# Mutating an antibody against an Acinetobacter DNA-binding protein

The starting design is an antibody Fv whose loops sit over a helix and the following loop of its target, a DNA-binding protein from Acinetobacter. All structures and binding changes here are computed predictions, not experimental observations.

Target: MTNAVEQLLKQNLIERCIGRQEFAHMLNIEPETLDSRIREGRYNKPCKDGRKSYWLLSYVQSVVTNTSESDTVAA

Starting design: VH: QVQLQQPGAELVKPGASVKLSCKASGYTFTYDSMHWVKQRPGRGLEWIGRIELDIGTAKYNEKFKSKATLTVDKPSSTAYMQLSSLTSEDSAVYYCARLEVGPHPEFHYWGQGTTLTVSS VL: QAVVTQESALTTSPGETVTLTCRSSTGFLDDYIVANWVQEKPDHLFTGLIGGTSNRIPGVPARFSGSLIGDKAALTITGAQTEDEAIYFCALLDSGVAVFGGGTKLTVL

In silico complex, binder last:
Amino acid sequence: MTNAVEQLLKQNLIERCIGRQEFAHMLNIEPETLDSRIREGRYNKPCKDGRKSYWLLSYVQSVVTNTSESDTVAA
Amino acid sequence: QVQLQQPGAELVKPGASVKLSCKASGYTFTYDSMHWVKQRPGRGLEWIGRIELDIGTAKYNEKFKSKATLTVDKPSSTAYMQLSSLTSEDSAVYYCARLEVGPHPEFHYWGQGTTLTVSS
Amino acid sequence: QAVVTQESALTTSPGETVTLTCRSSTGFLDDYIVANWVQEKPDHLFTGLIGGTSNRIPGVPARFSGSLIGDKAALTITGAQTEDEAIYFCALLDSGVAVFGGGTKLTVL
């Protein structure tokens, strides 16, 4: 199970919800910088689940891997 | 010290196109964006659009989508706005303004504006 | 599209505290909607004052501050000076899209 889950995560085949702090950590920036980039329109606003804010893992990975002129996600 | 340099004036004929420049000095392009704003006397400020300085992705005010095209030339640190099919309604002062992306988005630096006159 | 409303004109005196307000038709309830304040002086001289609703831009005098008051963004000038006579624009910023208010003409007498 652990090996299969790791392989599926590496292939971006498992969706999960990513919070603000985790997203900022994945970008190696402060959470306040993440907020600013959202306000400026560089990244999407989070989805809401009640009072909690999140992004889907597939979105976050596309941002982390596409740091230049493309936001294409490889299949 | 960041400065945004715009030509002072442009005179063009109706139906033509013009490409307005905004040259940044004292600063390299980063995650910041360049915004473009139109001012006519008595009409306040109209936001035209913005462009990400590092990758060239633009967003436009719907009113200006068919009028304006934003581009960036990174080697020269210059942002451009092309205005097409000019009419007298396009006569205005056009500003570039740099939105700095830090902990808080700030319209820190403004150009002095280009006065565009569309006249036969 | 949001509509941003500002007082058309305000008058104050040197040394007084004056507050300019900025109301958005969408409000400022979304954590990712912020106000920017910009000063226009004669000959189209634009200077940024406040970003992120409350953050003073470096180099701006300490008498300028930004805040939220109820459902409005506010620019407060504590101890107004004659050189503060200008037009002040509020810009609502949402996902990279800016909407400007009509501007407030501040007269300092």
């Amino acid at each position: 199970m652990t090996n299969a889950v790791e392989q599926l995560l590496k292939q971006n085949l498992i969706e999960r919800c990513i919070g603000r702090q985790e997203f900022a950590h994945m970008l190696n920036i402060e959470p306040e910088t993440l907020d600013s980039r959202i306000r400026e329109g560089r990244y999407n606003k989070p989805c809401k689940d009640g009072r909690k804010s999140y992004w889907l893992l597939s979105y976050v990975q596309s941002v982390v891997t596409n740091t230049s002129e493309s936001d294409t996600v490889a299949a | 010290q960041v400065q945004l340099q715009q030509p002072g004036a442009e005179l063009v004929k109706p139906g033509a196109s013009v490409k307005l420049s905004c040259k940044a000095s004292g600063y390299t392009f980063t995650y910041d964006s360049m915004h473009w704003v139109k001012q006519r006397p008595g009409r306040g400020l109209e936001w035209i659009g913005r462009i990400e300085l590092d990758i060239g992705t633009a967003k436009y005010n719907e009113k200006f989508k068919s009028k304006a095209t934003l581009t960036v030339d990174k080697p020269s640190s210059t942002a451009y706005m092309q205005l097409s099919s000019l009419t007298s309604e396009d006569s205005a002062v056009y500003y570039c303004a740099r939105l700095e992306v830090g902990p808080h988005p700030e319209f820190h630096y403004w150009g002095q504006g280009t006065t565009l006159t569309v006249s036969s | 599209q949001a509509v941003v409303t500002q007082e058309s004109a305000l008058t104050t005196s040197p040394g007084e505290t004056v507050t300019l307000t900025c109301r958005s038709s969408t409000g400022f309830l979304d954590d990712y909607i912020v106000a920017n304040w910009v000063q226009e002086k004669p000959d189209h001289l634009f200077t940024g004052l406040i970003g992120g609703t409350s953050n003073r831009i470096p180099g701006v005098p300490a008498r300028f501050s930004g805040s939220l008051i109820g459902d409005k963004a506010a620019l407060t000038i504590t101890g107004a000076q004659t050189e503060d006579e200008a037009i002040y624009f509020c810009a609502l910023l949402d996902s990279g899209v800016a909407v400007f208010g009509g501007g407030t003409k501040l007269t300092v007498l």

Numbering runs sequentially along each chain. Heavy Ser33 and Arg50 hydrogen-bond to target Glu40, while heavy Glu52 and Asp54 form salt bridges with target Arg42. The light chain holds target Arg39 through backbone hydrogen bonds and meets target Lys45 with aspartates. Each candidate is built on and compared with the reference, the best design so far.

## Heavy Thr57Asn and light Ala98Trp

What happens when heavy Thr57 and light Ala98, neither in steady contact with the target, become asparagine and tryptophan? The candidate scores below the reference. It cannot be placed reliably on the target, so contacts offer no explanation.

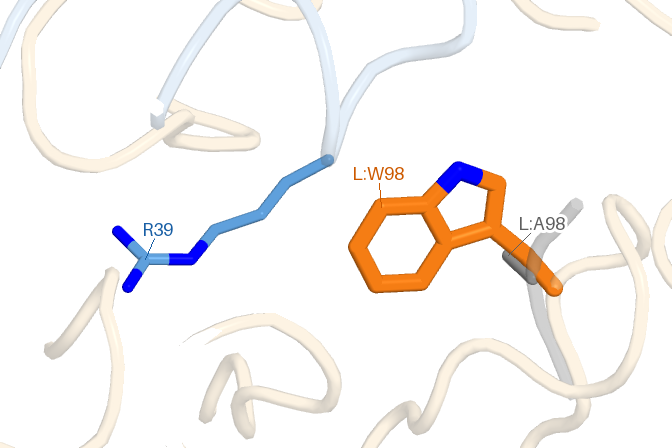
Light Ala98Trp overlaid on the earlier pose near target Arg39, with the old side chain gray, the new one orange and the target blue. The close-ups each come from a single predicted structure, whose polar contacts are dashed; the text follows the consensus of the predictions, so the two can differ.

## Heavy Tyr31Leu and Ile55Asp

Heavy Tyr31 lies against target Arg37 and Arg42, and heavy Ile55 grazes target Arg42 and Ser68. How do leucine and aspartate compare? The pair is expected to hurt. No dependable pose emerges, though losing an aromatic ring beside arginines may contribute.

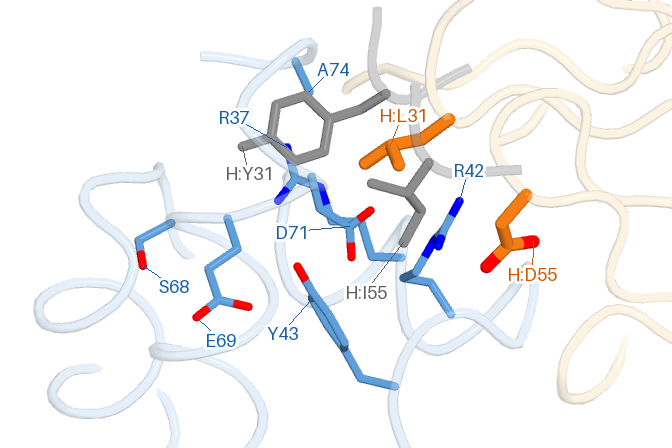
Heavy Tyr31Leu and Ile55Asp with target Arg37, Arg42 and Ser68.

## Heavy Leu99Tyr and Pro103Lys, light Val97Gln

Heavy Leu99 rests on target Glu40, heavy Pro103 skims target Glu32, Ser36 and Arg39, and light Val97 has no lasting contact. What do more polar residues do here?

The score is essentially unchanged, and the reference stays. Tyr99 still meets Glu40, and Lys103 only brushes Glu32, suggesting little new grip. Salt bridges from heavy Arg50 and light Asp30 disappear.

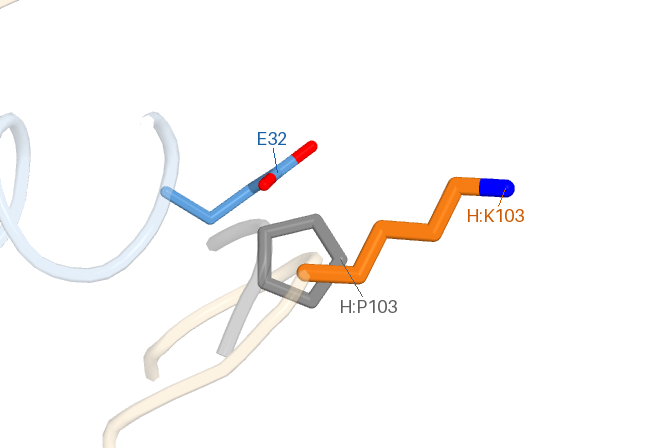
Heavy Pro103Lys near target Glu32, with the old binder overlaid on the new pose.

## Light Asp31Thr and Gly96Lys

Light Asp31 and Gly96 bond through their backbones to target Arg39, and Gly96 also to target Glu40. Does residue identity matter there? This candidate is predicted to bind more weakly. Its pose is uncertain, but lysine may fit poorly where the backbones approach so closely.

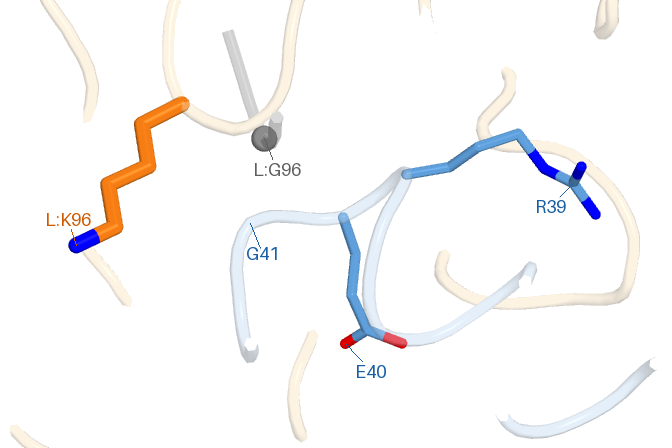
Light Gly96Lys with target Arg39, Glu40 and Gly41.

## Heavy Ile55Thr and light Val34Gln

What comes of adding polarity at heavy Ile55, on the fringe by target Arg42, and light Val34, against target Arg39? Predicted binding is about the same, so neither mutation is kept. Thr55 still grazes Arg42 and Gln34 still leans on Arg39, suggesting some tolerance at both sites.

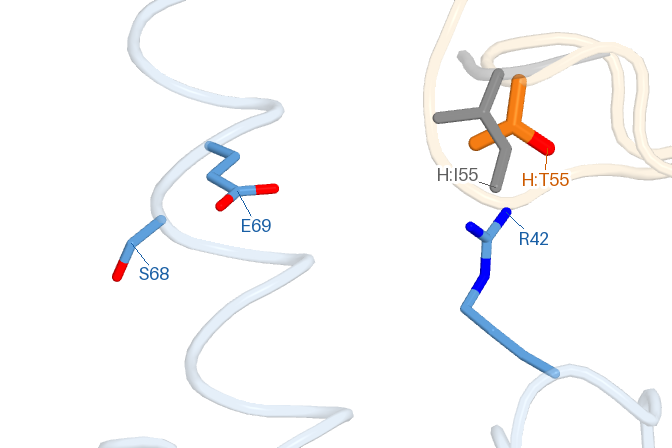
Heavy Ile55Thr with target Arg42, Ser68 and Glu69.

## Heavy Glu52Leu, Leu99Tyr and Pro103Lys

Heavy Glu52 pairs with target Arg42 but sits near the like charge of target Glu40. What if it becomes leucine, while Leu99 on Glu40 and Pro103 at the helix's edge again become tyrosine and lysine?

The candidate is predicted to bind far more tightly and becomes the reference. Leu52 touches Glu40 and Arg42 only lightly, while Tyr99 rests on Glu40. Relief of charge repulsion probably outweighs the lost salt bridge, since the other two mutations were part of a neutral candidate earlier. Glu52Leu is not tested alone, however.

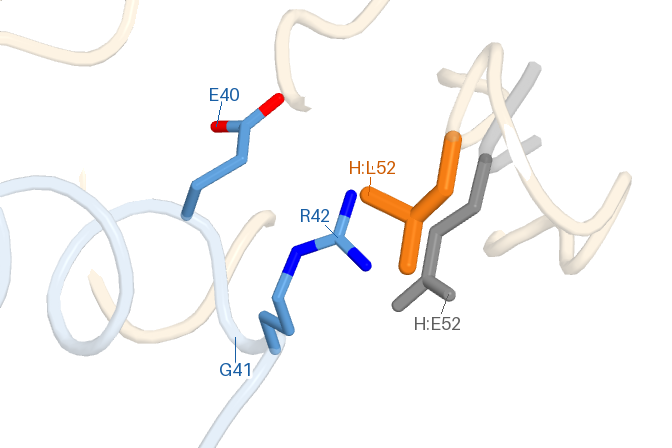
Heavy Glu52Leu with target Glu40, Gly41 and Arg42.

## Heavy Leu52Asp, Asp54Gln and Lys59Gln

Heavy Leu52 skims target Glu40 and Arg42, heavy Asp54 pairs with that arginine, and heavy Lys59 grazes target Gly41. How does rearranging the charges here play out?

It scores far below the reference. Asp52 bridges to Arg42 but puts negative charge back beside Glu40, and neither glutamine holds a contact. Renewed repulsion and the loss of Asp54's bridge are both plausible causes.

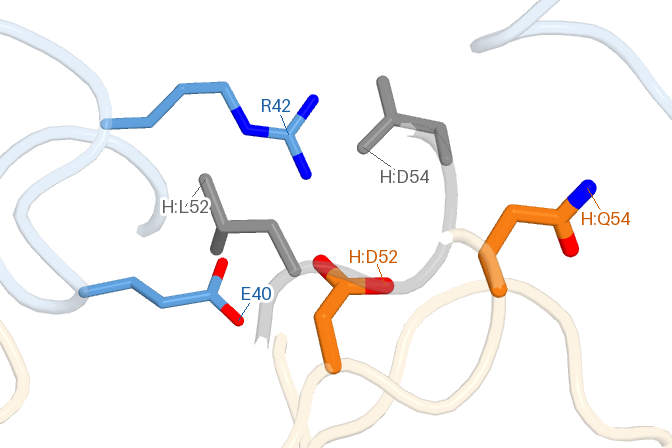
Heavy Leu52Asp and Asp54Gln with target Glu40 and Arg42.

## Heavy Tyr99Thr, light Tyr32Ile and Asp94Leu

Heavy Tyr99 meets target Glu40, light Tyr32 spreads across target Asp35, Ile38, Arg39, Lys45 and Pro46, and light Asp94 pairs with Lys45. What follows from replacing both rings and the acid?

The mutations are predicted to destabilize the complex greatly. The pose shifts, Thr99 hardly reaches Glu40, Ile32 loses Arg39 and Lys45, and Leu94 touches Lys45 without balancing its charge. Reduced coverage and the missing salt bridge probably both matter.

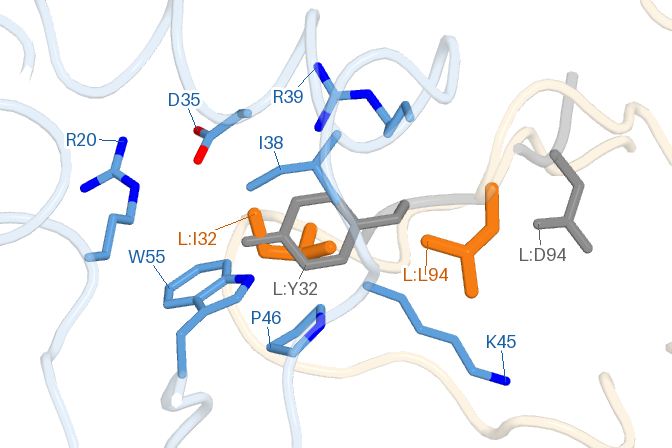
Light Tyr32Ile and Asp94Leu with target Asp35, Ile38, Arg39, Lys45 and Pro46.

## Light Leu93Gln and Ala98Trp

Light Leu93 lies against target Arg39, while light Ala98 has no steady partner. How do glutamine and tryptophan fare? The candidate is superior by the score, and both mutations carry forward.

Gln93 keeps the packing and adds hydrogen bonds to target Glu40 and the Arg39 backbone, while heavy Glu106 gains one to target Ser36. Trp98 makes no consistent contact. An amide likely suits this polar spot better than leucine, though the mutations' effects cannot be separated.

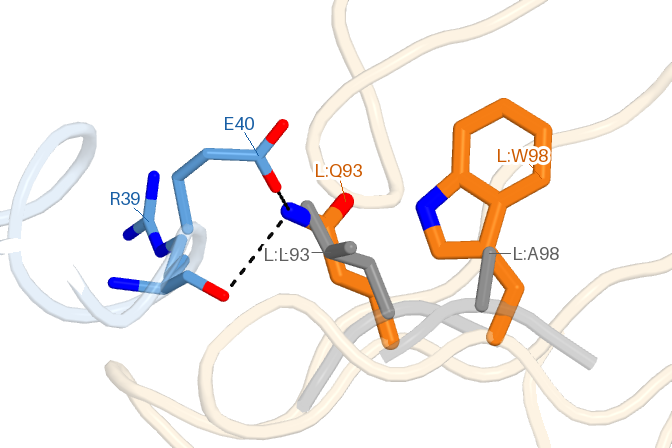
Light Leu93Gln and Ala98Trp with target Arg39 and Glu40.

## Heavy Arg50Lys and light Gly96Thr

Heavy Arg50 bonds to the backbone of target Glu40, and light Gly96 to that of target Arg39. What do lysine and threonine bring?

Binding is predicted to be much weaker. Lys50 keeps its bond and adds a salt bridge to Glu40, but light Thr96 and Gln93 lose their bonds to the Arg39 backbone. The added charge pairing apparently cannot compensate.

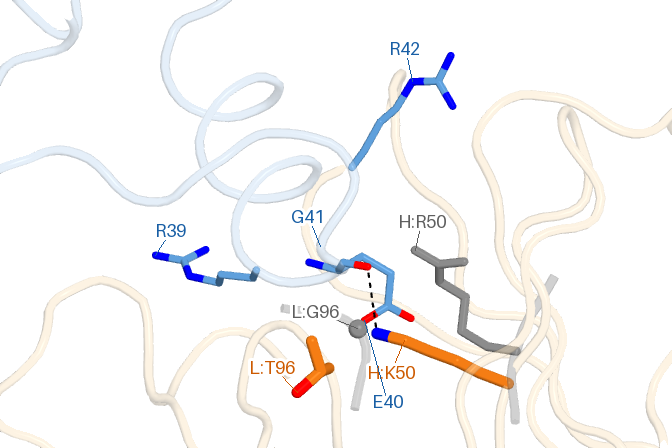
Heavy Arg50Lys and light Gly96Thr with target Arg39 through Arg42.

## Heavy Val101Trp and light Gly96Arg

How does the interface respond to bulk at heavy Val101, against target Ser36, and light Gly96, on the backbone of target Arg39? The change is expected to hurt badly. Crowding is possible, but there is no trustworthy pose to show it.

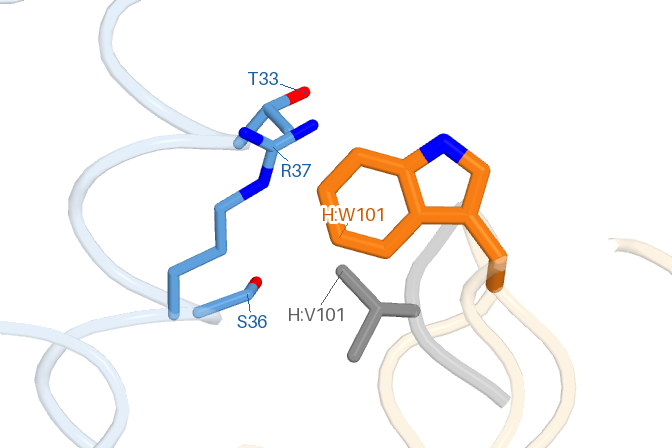
Heavy Val101Trp overlaid on the earlier pose near target Thr33, Ser36 and Arg37.

## Heavy Lys103Ile, light Tyr32Arg and Gly96Ser

In the reference, heavy Lys103 makes a backbone hydrogen bond to target Thr33, light Tyr32 covers target Asp35, Ile38 and Pro46, and light Gly96 bonds to target Arg39. What if all three change? The result is far inferior by the score. With its placement unresolved, no single cause can be picked out.

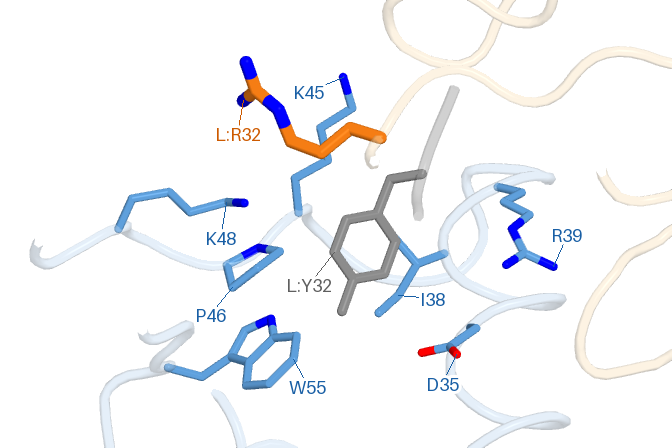
Light Tyr32Arg overlaid on the earlier pose near target Asp35, Ile38, Arg39, Lys45 and Pro46.

## Heavy Tyr31Phe and Asp54Glu, light Gly96Tyr

Heavy Tyr31 rests on target Arg37 and Arg42, heavy Asp54 bridges to Arg42, and light Gly96 holds target Arg39. What do two conservative swaps and a new ring do?

The candidate scores far below the reference. Phe31 preserves the packing, and Tyr96 keeps its backbone bond while touching target Glu40. However, Glu54 loses the salt bridge, and light Ser95 loses its bond to Arg39. The longer acid may be misplaced, and the new ring may disturb its neighbors.

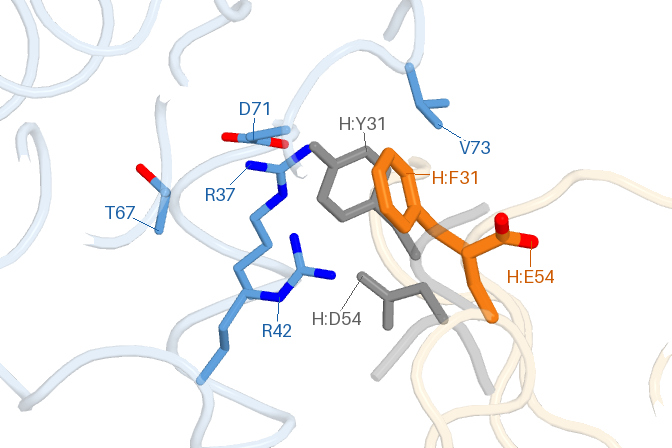
Heavy Tyr31Phe and Asp54Glu with target Arg37 and Arg42.

## Heavy His108Lys and light Ile33Val

Heavy His108 has no steady target contact, and light Ile33 just brushes target Lys45. Do such peripheral positions matter? The pair is predicted to stabilize the complex, giving a new reference.

Neither new residue adds a contact. Instead, heavy Gly102 and Pro105 engage target Ser36 and heavy Val101 meets target Glu40, while heavy Glu106 releases target Ser36 and Arg39. The loop may settle better, but direct contacts do not explain the gain.

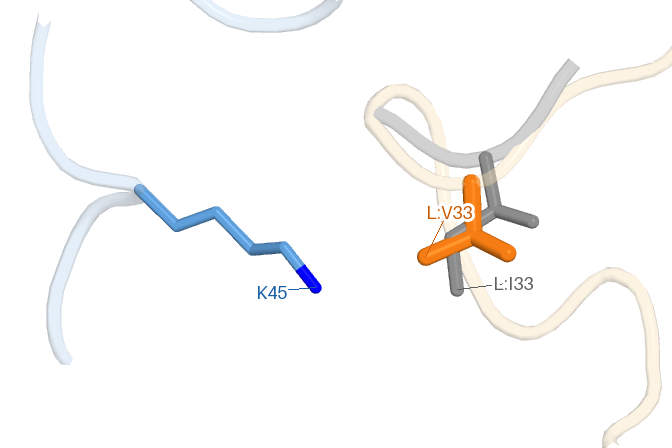
Light Ile33Val with target Lys45.

## Heavy Glu100Asp and light Val97Gln

Neither heavy Glu100 nor light Val97 consistently touches the target. What do a shorter acid and an amide change? The score stays about level, and the reference stands. Both replacements remain unengaged, which may explain why.

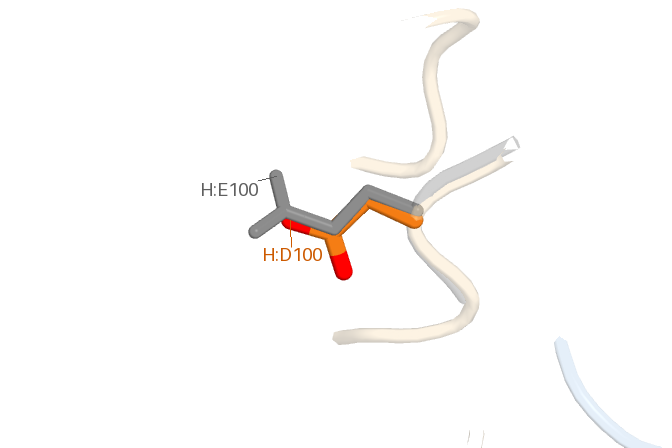
Heavy Glu100Asp, with no target residue near enough to draw.

## The final design and what this target wants

The best design carries heavy Glu52Leu, Leu99Tyr, Pro103Lys and His108Lys with light Ile33Val, Leu93Gln and Ala98Trp. It is predicted to bind far more tightly than the start, and its interface is modeled with confidence.

Final design: VH: QVQLQQPGAELVKPGASVKLSCKASGYTFTYDSMHWVKQRPGRGLEWIGRILLDIGTAKYNEKFKSKATLTVDKPSSTAYMQLSSLTSEDSAVYYCARYEVGKHPEFKYWGQGTTLTVSS VL: QAVVTQESALTTSPGETVTLTCRSSTGFLDDYVVANWVQEKPDHLFTGLIGGTSNRIPGVPARFSGSLIGDKAALTITGAQTEDEAIYFCALQDSGVWVFGGGTKLTVL

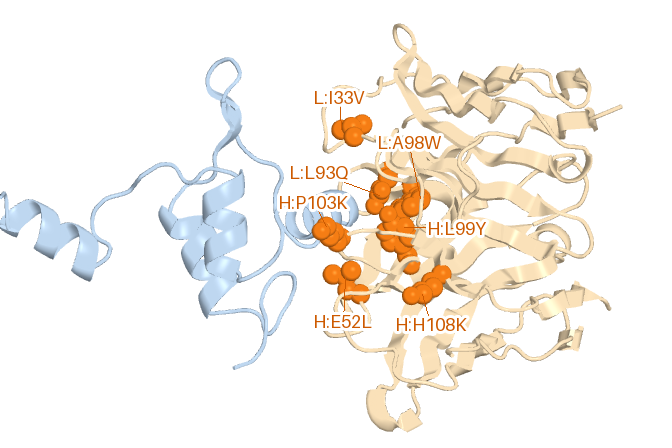
The final complex, with the target pale blue, the binder pale orange and side chains that differ from the start as orange spheres.

The predictions favor surrounding target Glu40 with hydrogen-bond donors, here heavy Ser33 and His35 and light Gln93 and, in the final model, Trp98, with heavy Tyr99 packed alongside. They favor an uncharged residue such as leucine at heavy 52, leaving aspartates at heavy 54 and light 94 to pair with target Arg42 and Lys45. Aromatic rings appear to suit heavy 31, against target Arg37 and Arg42, and light 32, over target Ile38 and Pro46.

They also favor preserving the backbone hydrogen bonds from light Ser95 and Gly96 to target Arg39. Every candidate replacing that glycine scores lower, though always alongside other mutations. On this evidence, the changes to avoid are a side chain at light 96, an acid beside target Glu40, and the loss of those rings or well-placed aspartates.